# Greasy Helices, Guarding Arginines: Designing a Binder for a Hydrogenase Chaperone

Some protein surfaces ask a binder for two different things at once. This one offers a greasy patch, built mostly from helices, with several arginines around it and a strand edge alongside. Oily side chains could cover the patch, but any charge placed nearby has to get along with the arginines.

The target is a hydrogenase formation chaperone of the HypC/HybG/HupF family, from the Parcubacteria group. Proteins of this family help assemble the metal center of hydrogenase enzymes.

Target sequence: MKADASARILFLKYAFPCAGVTLARGKITQKEYSGLEKAARTSAQIEWKTLERIFAPAWRRIRESARELNADPRDLQTIREYYLKFHNQYIAAKDGSYAHAPEILCRLCRVEKGKIVSMGDDFFIVKIRSITRPVSRMLCKDASIGDTVSVHYGYAVEKV

The starting binder is a 91-residue minibinder that meets the target mainly through its helices 2 and 3.

Starting binder sequence: SIKKELEKQFDKFLKKFIKLLKKFNLNNAENQLLHLVRQLFFILLDKYFDDGDDDDDGDDDDDDDDEEYLKKFKKEMLKFLKEIIKFLINH

Here is the predicted structure of the unmutated complex.
Amino acid sequence: MKADASARILFLKYAFPCAGVTLARGKITQKEYSGLEKAARTSAQIEWKTLERIFAPAWRRIRESARELNADPRDLQTIREYYLKFHNQYIAAKDGSYAHAPEILCRLCRVEKGKIVSMGDDFFIVKIRSITRPVSRMLCKDASIGDTVSVHYGYAVEKV
Amino acid sequence: SIKKELEKQFDKFLKKFIKLLKKFNLNNAENQLLHLVRQLFFILLDKYFDDGDDDDDGDDDDDDDDEEYLKKFKKEMLKFLKEIIKFLINH
Repeated sequence: MKADASARILFLKYAFPCAGVTLARGKITQKEYSGLEKAARTSAQIEWKTLERIFAPAWRRIRESARELNADPRDLQTIREYYLKFHNQYIAAKDGSYAHAPEILCRLCRVEKGKIVSMGDDFFIVKIRSITRPVSRMLCKDASIGDTVSVHYGYAVEKV
Repeated sequence: SIKKELEKQFDKFLKKFIKLLKKFNLNNAENQLLHLVRQLFFILLDKYFDDGDDDDDGDDDDDDDDEEYLKKFKKEMLKFLKEIIKFLINH
């Protein structure tokens, strides 16, 4: 029960950063986007069927990765393993919509790790390889200077 | 410095991008798309400013090289903004 709720929240937090593009392309409504944003920001639960529908390409890749891991795709560790280990491989392979997205958006979609070197009210300044950049702290409010966080689409998602 | 000039040029690109969002009826997602374009700017900065170049080399031709890098950055940023708009409206 707690493990299932944590898995849904983590999936939402990793997938939500892409929802701005989904909204702009008209594939979800403003009402749906606002509901996803609020749930991601407050760690509220969204039903598996809703997450699987809205984030269907990510859900397919999670299921494929779970088969590779011989694991349950709805398990917290499976979702974490997908985003930290397999996600960028799908981008490099130009899987699905990555074959048609501009290369610069594919670069932004990569999940990367960064160390928090300073912070403000709404953002962290993280060092990723050779450059520092601001990322939103909306999804990961409990991190602080010195922590390493995963970064996706300009959001810090979780401490790693 | 060229980095500060690129930041100044990016502010101009943001204003242009906002006008394009209105033109293509994408302004409902303005904040989300501004977030995206700001992140794109930092990705492009990473491309042009590798961490091995933090030395001032004192090279005699720095001014000419900076002007050429600025031209390349501006051209590439405009290209990516166009690609992003095309991708967003082509669904």

The structures described here are computer models, and whether each change helped or hurt binding was also predicted by computation, with no measurement to confirm it. Each variant was built on the baseline, meaning the best design so far, and replaced it only if predicted to bind better.

## Helix 3 and the Arg25 corner

The first variant combined L26F, E83F and F87W. In the baseline, Phe87 on helix 3 sat against the target's Arg25, Ala101, Pro102 and Leu105. Glu83 lay against Pro102, and Leu26, in a loop, only grazed Ala24. The predicted affinity class was badly compromised. Trp87 kept Arg25 and Leu105 and reached Val21, but lost Ala101 and Pro102. Phe83 stayed on Pro102 and Phe26 settled on Ala24. Nearby, the binder's Leu36 and Ile84 lost their contacts with the target's helix. The bulkier Trp87 may have shifted the fit, though three mutations share the result.

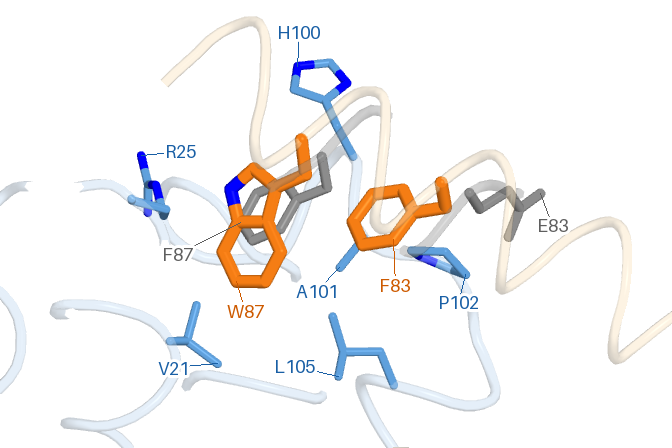
F87W and E83F beside the target's Arg25, Pro102 and Leu105, with the old side chains gray, the new ones orange and the target's residues blue. Only one of the repeated predictions is pictured each time, with dashes for its possible hydrogen bonds; the text follows the consensus of the predictions, so the two can differ.

The next variant carried N28T, Q39N, D51Q and L88F. Gln39, on helix 2, touched the target's Leu108 and Gly154, and its side chain hydrogen-bonded to the backbone of Pro134. Leu88 covered Ala24, Asn28 brushed Gln30, and Asp51 touched nothing steadily. For engagement of the target, the predicted outcome was a large loss. The model no longer placed the complex reliably, so new contacts can't be read. Asn39 is shorter than glutamine and may not have reached the same partners.

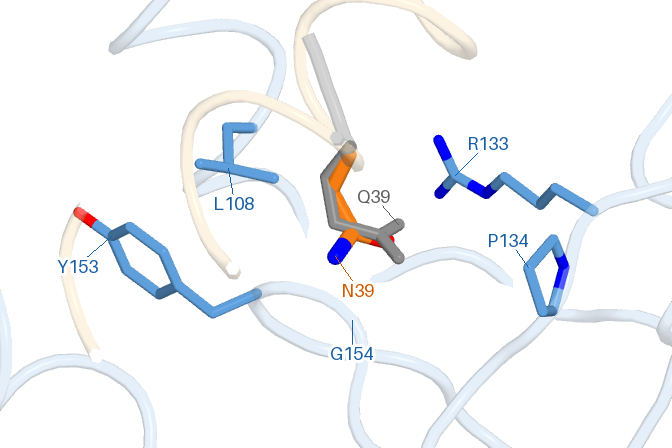
Q39N near the target's Leu108, Pro134 and Gly154.

A29W, F87W and H91D came next. Ala29 nestled against the target's Leu23 and Ala24, while His91, near the binder's end, touched Arg25 and hydrogen-bonded to its backbone through its side chain. Phe87 had the contacts already described. Together the mutations likely make a much looser binder than the baseline. No dependable arrangement came out of the model. One plausible cause is size, since tryptophan is far larger than the alanine it replaced.

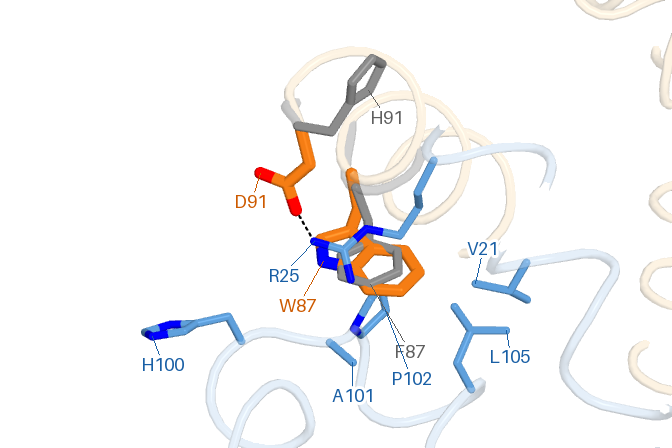
F87W and H91D around the target's Arg25, Ala101 and Pro102.

## The middle of helix 2

Next came L36H, D51Q and F80M. Leu36 rested on the target's Leu105 and Phe80 on Ile104; Asp51 had no steady contact. Carrying these mutations, the binder was predicted to form a weaker interaction than the baseline's. His36 turned to Leu108 and Tyr153, and Met80 kept Ile104, but the binder's Ile43 and Ile84 both lost that residue. Swapping an oily side chain for a more polar one at position 36 may have contributed.

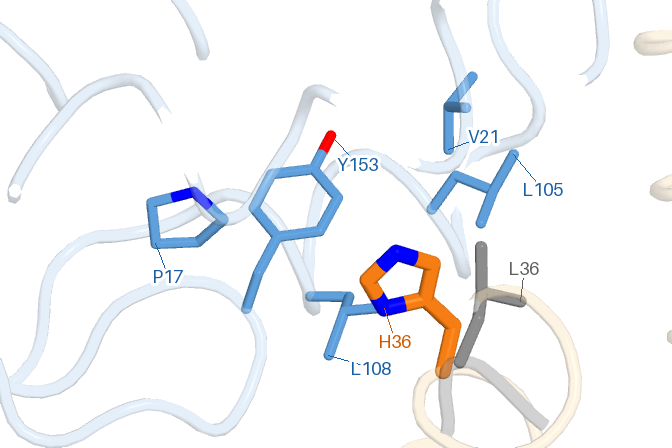
L36H near the target's Leu105, Leu108 and Tyr153.

Another variant joined H35Y, Q39K, I43W and I84H. His35 touched Gly154 and Tyr155 and hydrogen-bonded to the backbone of Tyr153. Ile43 filled space among Ile104, Arg107 and Leu108, and Ile84 covered Ile104 and Leu105. Gln39 was as before. Where the target is concerned, the predicted result was much weaker binding. The modelled pose was too uncertain to interpret, but His84 would put a polar ring where isoleucine had met two oily residues.

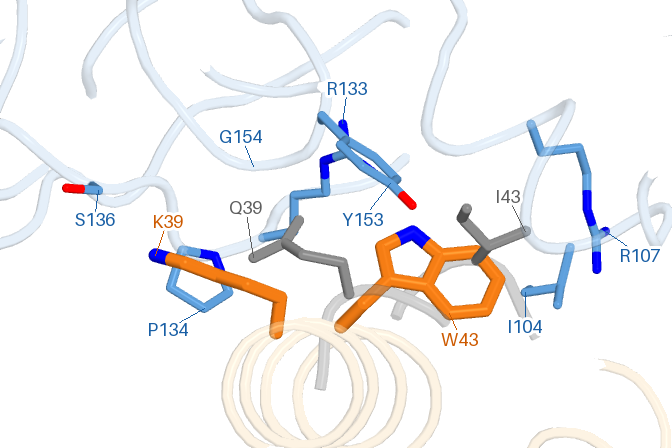
Q39K and I43W near the target's Ile104, Arg107, Arg133 and Pro134.

L36P, I43Y, D46T and F49M followed. Asp46 formed a salt bridge with the target's Arg129, hydrogen-bonded to Ser130 and touched Ile131; Phe49 only skimmed Ser130. Leu36 and Ile43 still held their baseline contacts. The predicted affinity class was severely compromised, and the new interface couldn't be resolved. Proline disrupts helices, and position 36 lies within helix 2, so L36P is a likely contributor.

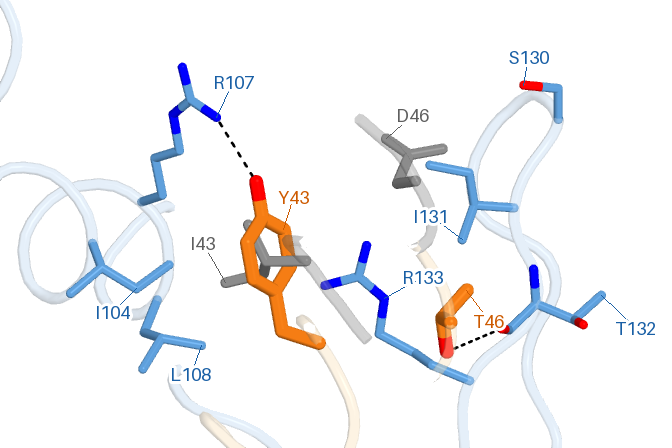
I43Y and D46T near the target's Ile104, Arg107, Ser130 and Ile131.

## The strand-facing end of helix 2

This variant carried F42L, D46T, F49M and D51L. Phe42 lay across the target's Arg133 and Pro134, and Asp46 held Arg129 as described. The predicted outcome for target engagement was a loss. Leu42 kept only Pro134, and Thr46 kept only Ile131. Leu36 gained Leu108 and Phe87 gained His100, while Ile43 and Ile84 lost Ile104. Threonine has no charge to offer Arg129, which probably cost something.

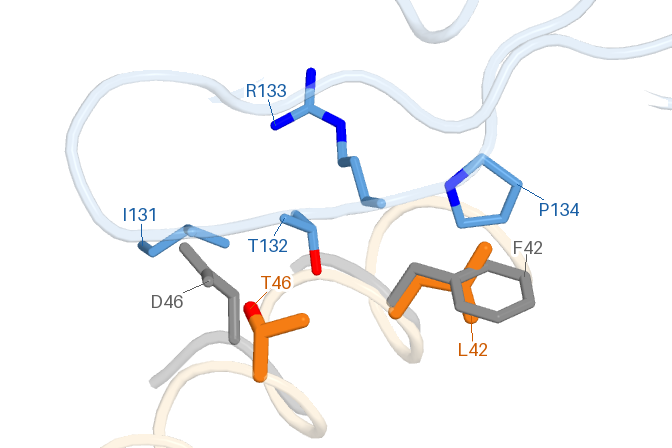
F42L and D46T near the target's Ile131, Arg133 and Pro134, with the old binder laid onto the new pose.

L40I, F42Y and L88E were then combined. Leu40 sat on the target's Ile104, Phe42 on Arg133 and Pro134, and Leu88 on Ala24. Relative to the baseline, this likely makes a far looser binder. The model offered no trustworthy contacts. A charged Glu88 against Ala24 is a reasonable suspect, but nothing here isolates it.

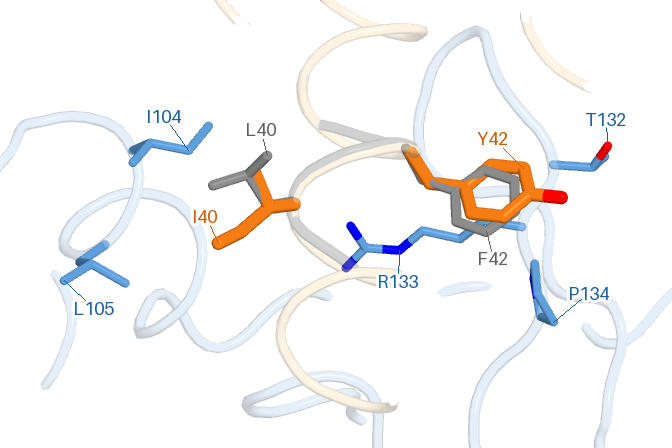
F42Y and L40I near the target's Ile104, Arg133 and Pro134.

## Across both helices

Q32E, L36A, L40I and L88Y came together. Gln32 touched the target's Gly20, Leu23 and Tyr33; the other three held the contacts given earlier. The resulting interaction was predicted to be far weaker than the baseline's. Glu32 lost Leu23 but hydrogen-bonded with Tyr33 and Tyr155. Ala36 touched Tyr153 instead of Leu105, Ile40 kept Ile104, and Tyr88 added Val21 to Ala24. Asp46 gained a salt bridge with Arg133, while Ile84 lost Ile104. The small Ala36 may have covered too little oily surface.

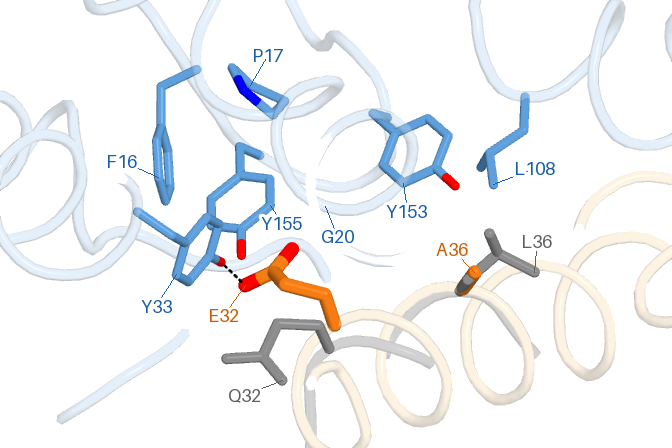
Q32E and L36A near the target's Gly20, Tyr33, Tyr153 and Tyr155.

Another variant paired L33V with L40I and F87M. Leu33 covered the target's Ala24; Leu40 and Phe87 were unchanged from the start. These mutations were predicted to produce much weaker binding. Val33 scarcely met Ala24. Met87 gained Val21 but lost Arg25 and Ala101. Ile40 held Ile104, Leu36 gained Leu108, and Gln39 lost its hydrogen bond to Pro134's backbone. Valine's shorter side chain is one likely weakness.

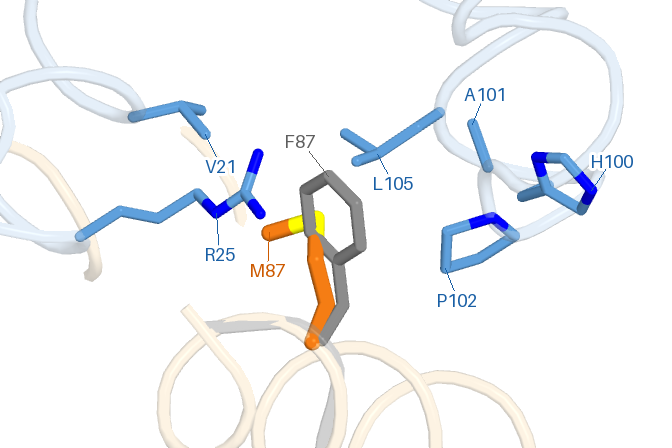
F87M near the target's Val21, Arg25, Ala101 and Leu105.

H35F, D46E, K47I and I84F made up the next variant. Lys47 sat close to the target's Arg107, positive facing positive. His35, Asp46 and Ile84 had their original contacts. The predicted affinity class improved, and this design became the new baseline. Phe35 kept Gly154 and Tyr155, and Glu46 kept Arg129 and Ile131. Ile47 now rested on Arg107, and Phe84 touched Pro102 and Leu105. Elsewhere, Leu36 gained Leu108, Gln39 a hydrogen bond to Arg133, and Leu44 Ile104. Relieving the repulsion at position 47 probably helped, but the four mutations can't be separated.

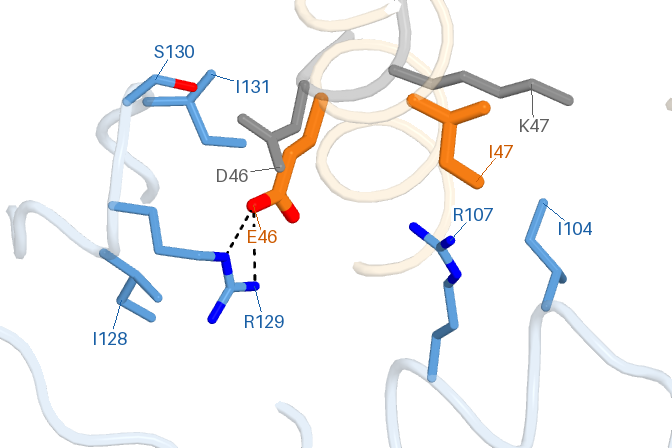
D46E and K47I near the target's Arg107, Arg129 and Ile131.

## Around Ile104 and Leu108

On the new baseline came L40Q, D50N and L88W. Leu40 now touched both Ile104 and Leu108 of the target, Asp50 hydrogen-bonded to Ser130, and Leu88 made only slight contact around Ala24. For engagement of the target, a large loss was predicted, without a reliable pose to explain it. Gln40 would set a polar group between two oily residues, a plausible penalty.

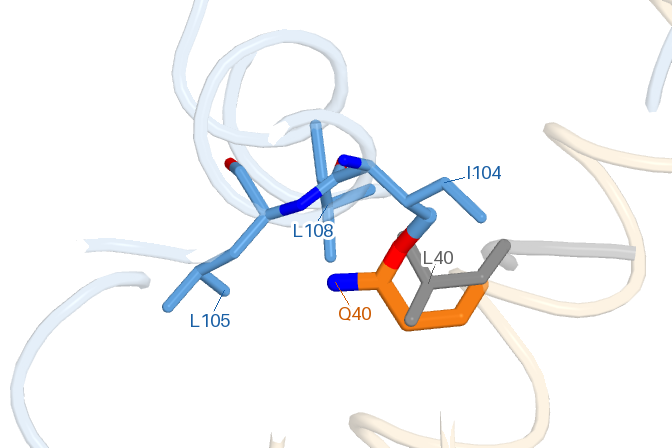
L40Q near the target's Ile104, Leu105 and Leu108.

I43V, L44R, E46D and L88H were tried together. Ile43 still met Ile104, Arg107 and Leu108, Leu44 met Ile104, and Glu46 paired with Arg129. This likely makes a much looser binder than the baseline. The new contacts stayed unresolved. Arg44 would bring a charge to oily Ile104, which may be part of the trouble.

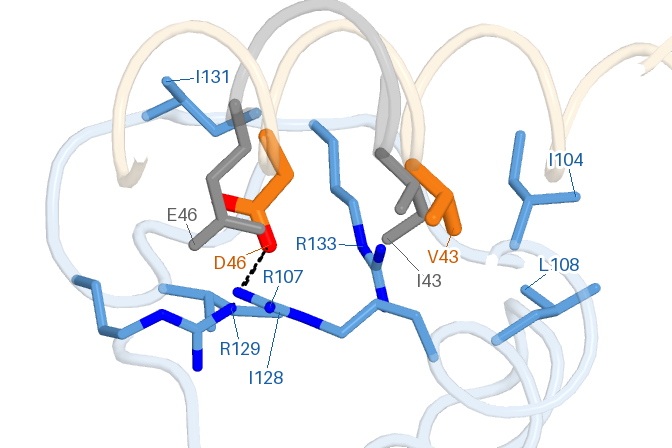
I43V and E46D near the target's Ile104, Leu108, Arg129 and Ile131.

Q32E, I43K and D50Q gave the next variant, replacing residues that touched Gly20, Leu23 and Tyr33, the Ile104 region, and Ser130 respectively. Its interaction with the target was predicted to be far weaker than the baseline's. Glu32 lost Leu23, and Gln50 found no steady partner. Lys43 kept Ile104 and Arg107 and gained a salt bridge with Glu112, but lost Leu108 and came near Arg129 and Arg133. That crowd of positive charge may have outweighed the new salt bridge.

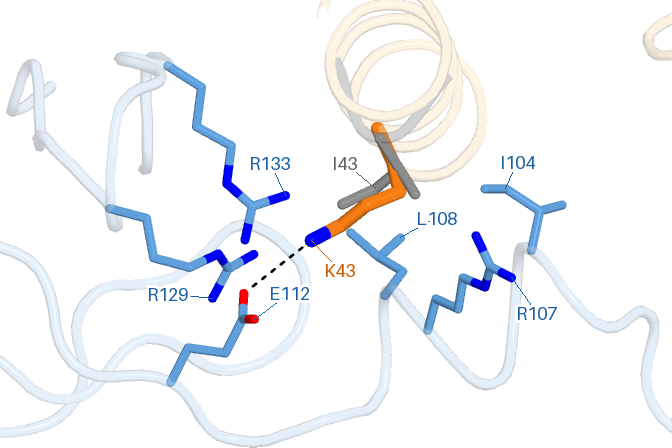
I43K near the target's Arg107, Glu112, Arg129 and Arg133.

L33Y, I43Q, F80W and E83L followed. Leu33 sat on the target's Ala24, Phe80 on Pro102 and Ile104, and Glu83 on Pro102, with Ile43 unchanged. The predicted result was much weaker binding, again with no pose worth reading. Gln43 would be more polar than this oily spot seems to suit.

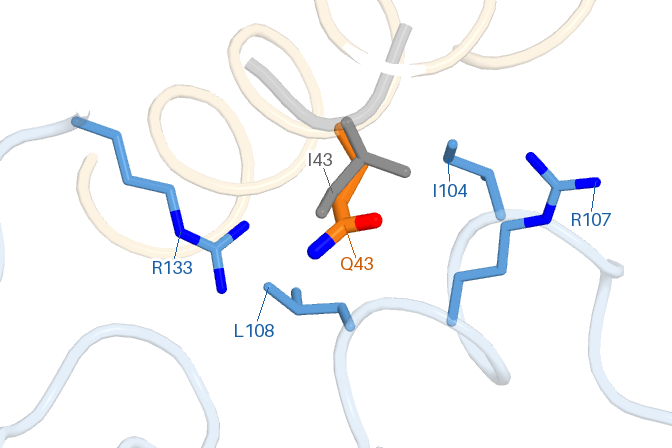
I43Q near the target's Ile104, Arg107 and Leu108.

## Leu36 and Phe42 revisited

K3M, L36I and F42Y were combined. Lys3 touched nothing steadily, Leu36 met the target's Leu108 and Tyr153, and Phe42 met Arg133 and Pro134. The predicted affinity class improved, and the variant became the baseline. Met3 remained without steady contact, Ile36 kept Tyr153 but lost Leu108, and Tyr42 kept both partners. These contacts don't explain the gain. Tyrosine does preserve the aromatic ring, which may be why F42Y was tolerated.

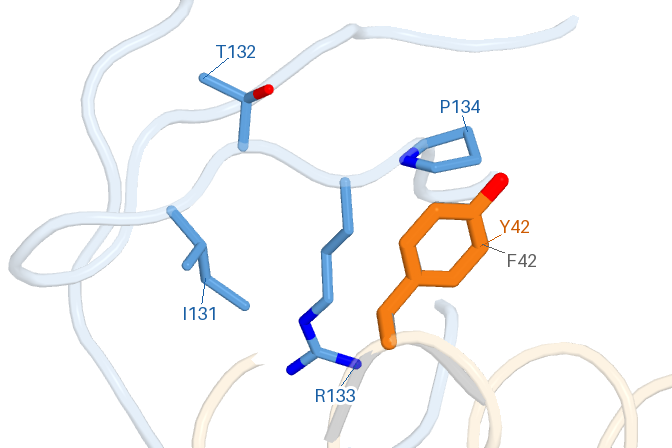
F42Y near the target's Arg133 and Pro134.

This last variant is the best design overall, predicted to bind better than the start.

Final binder sequence: SIMKELEKQFDKFLKKFIKLLKKFNLNNAENQLLFIVRQLFYILLEIYFDDGDDDDDGDDDDDDDDEEYLKKFKKEMLKFLKEFIKFLINH

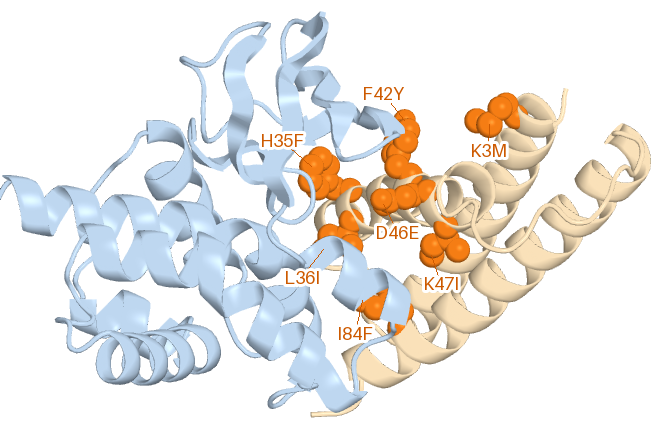
The whole final complex, with the target pale blue, the binder pale orange and the side chains that differ from the start shown as orange spheres.

## What this target wants from a binder

The predictions favor an oily helix 2 with its charge placed sparingly. Leu33, Leu40, Ile43 and Leu44 cover Ala24, Ile104 and Leu108, and every variant that altered one of them was predicted to lose, always in company with other mutations. Position 36 also looks best oily and branched: leucine and isoleucine served, while histidine, alanine and proline appeared only in losing variants.

Near the arginines, a negative side chain at position 46 suits Arg129. Aspartate and glutamate both formed that salt bridge, and both variants with threonine there lost. Position 47 seems better oily than positive, and lysine at 43 is best avoided. Position 42 favors an aromatic ring against Arg133 and Pro134, with either phenylalanine or tyrosine workable.

On helix 3, Phe87 is worth keeping over tryptophan or methionine, and Phe84 accompanied a gain where histidine accompanied a loss. Gln32, Gln39, Asp50 and His91 supply polar contacts that no winning variant gave up. Since mutations always came in groups, these are leanings rather than isolated effects.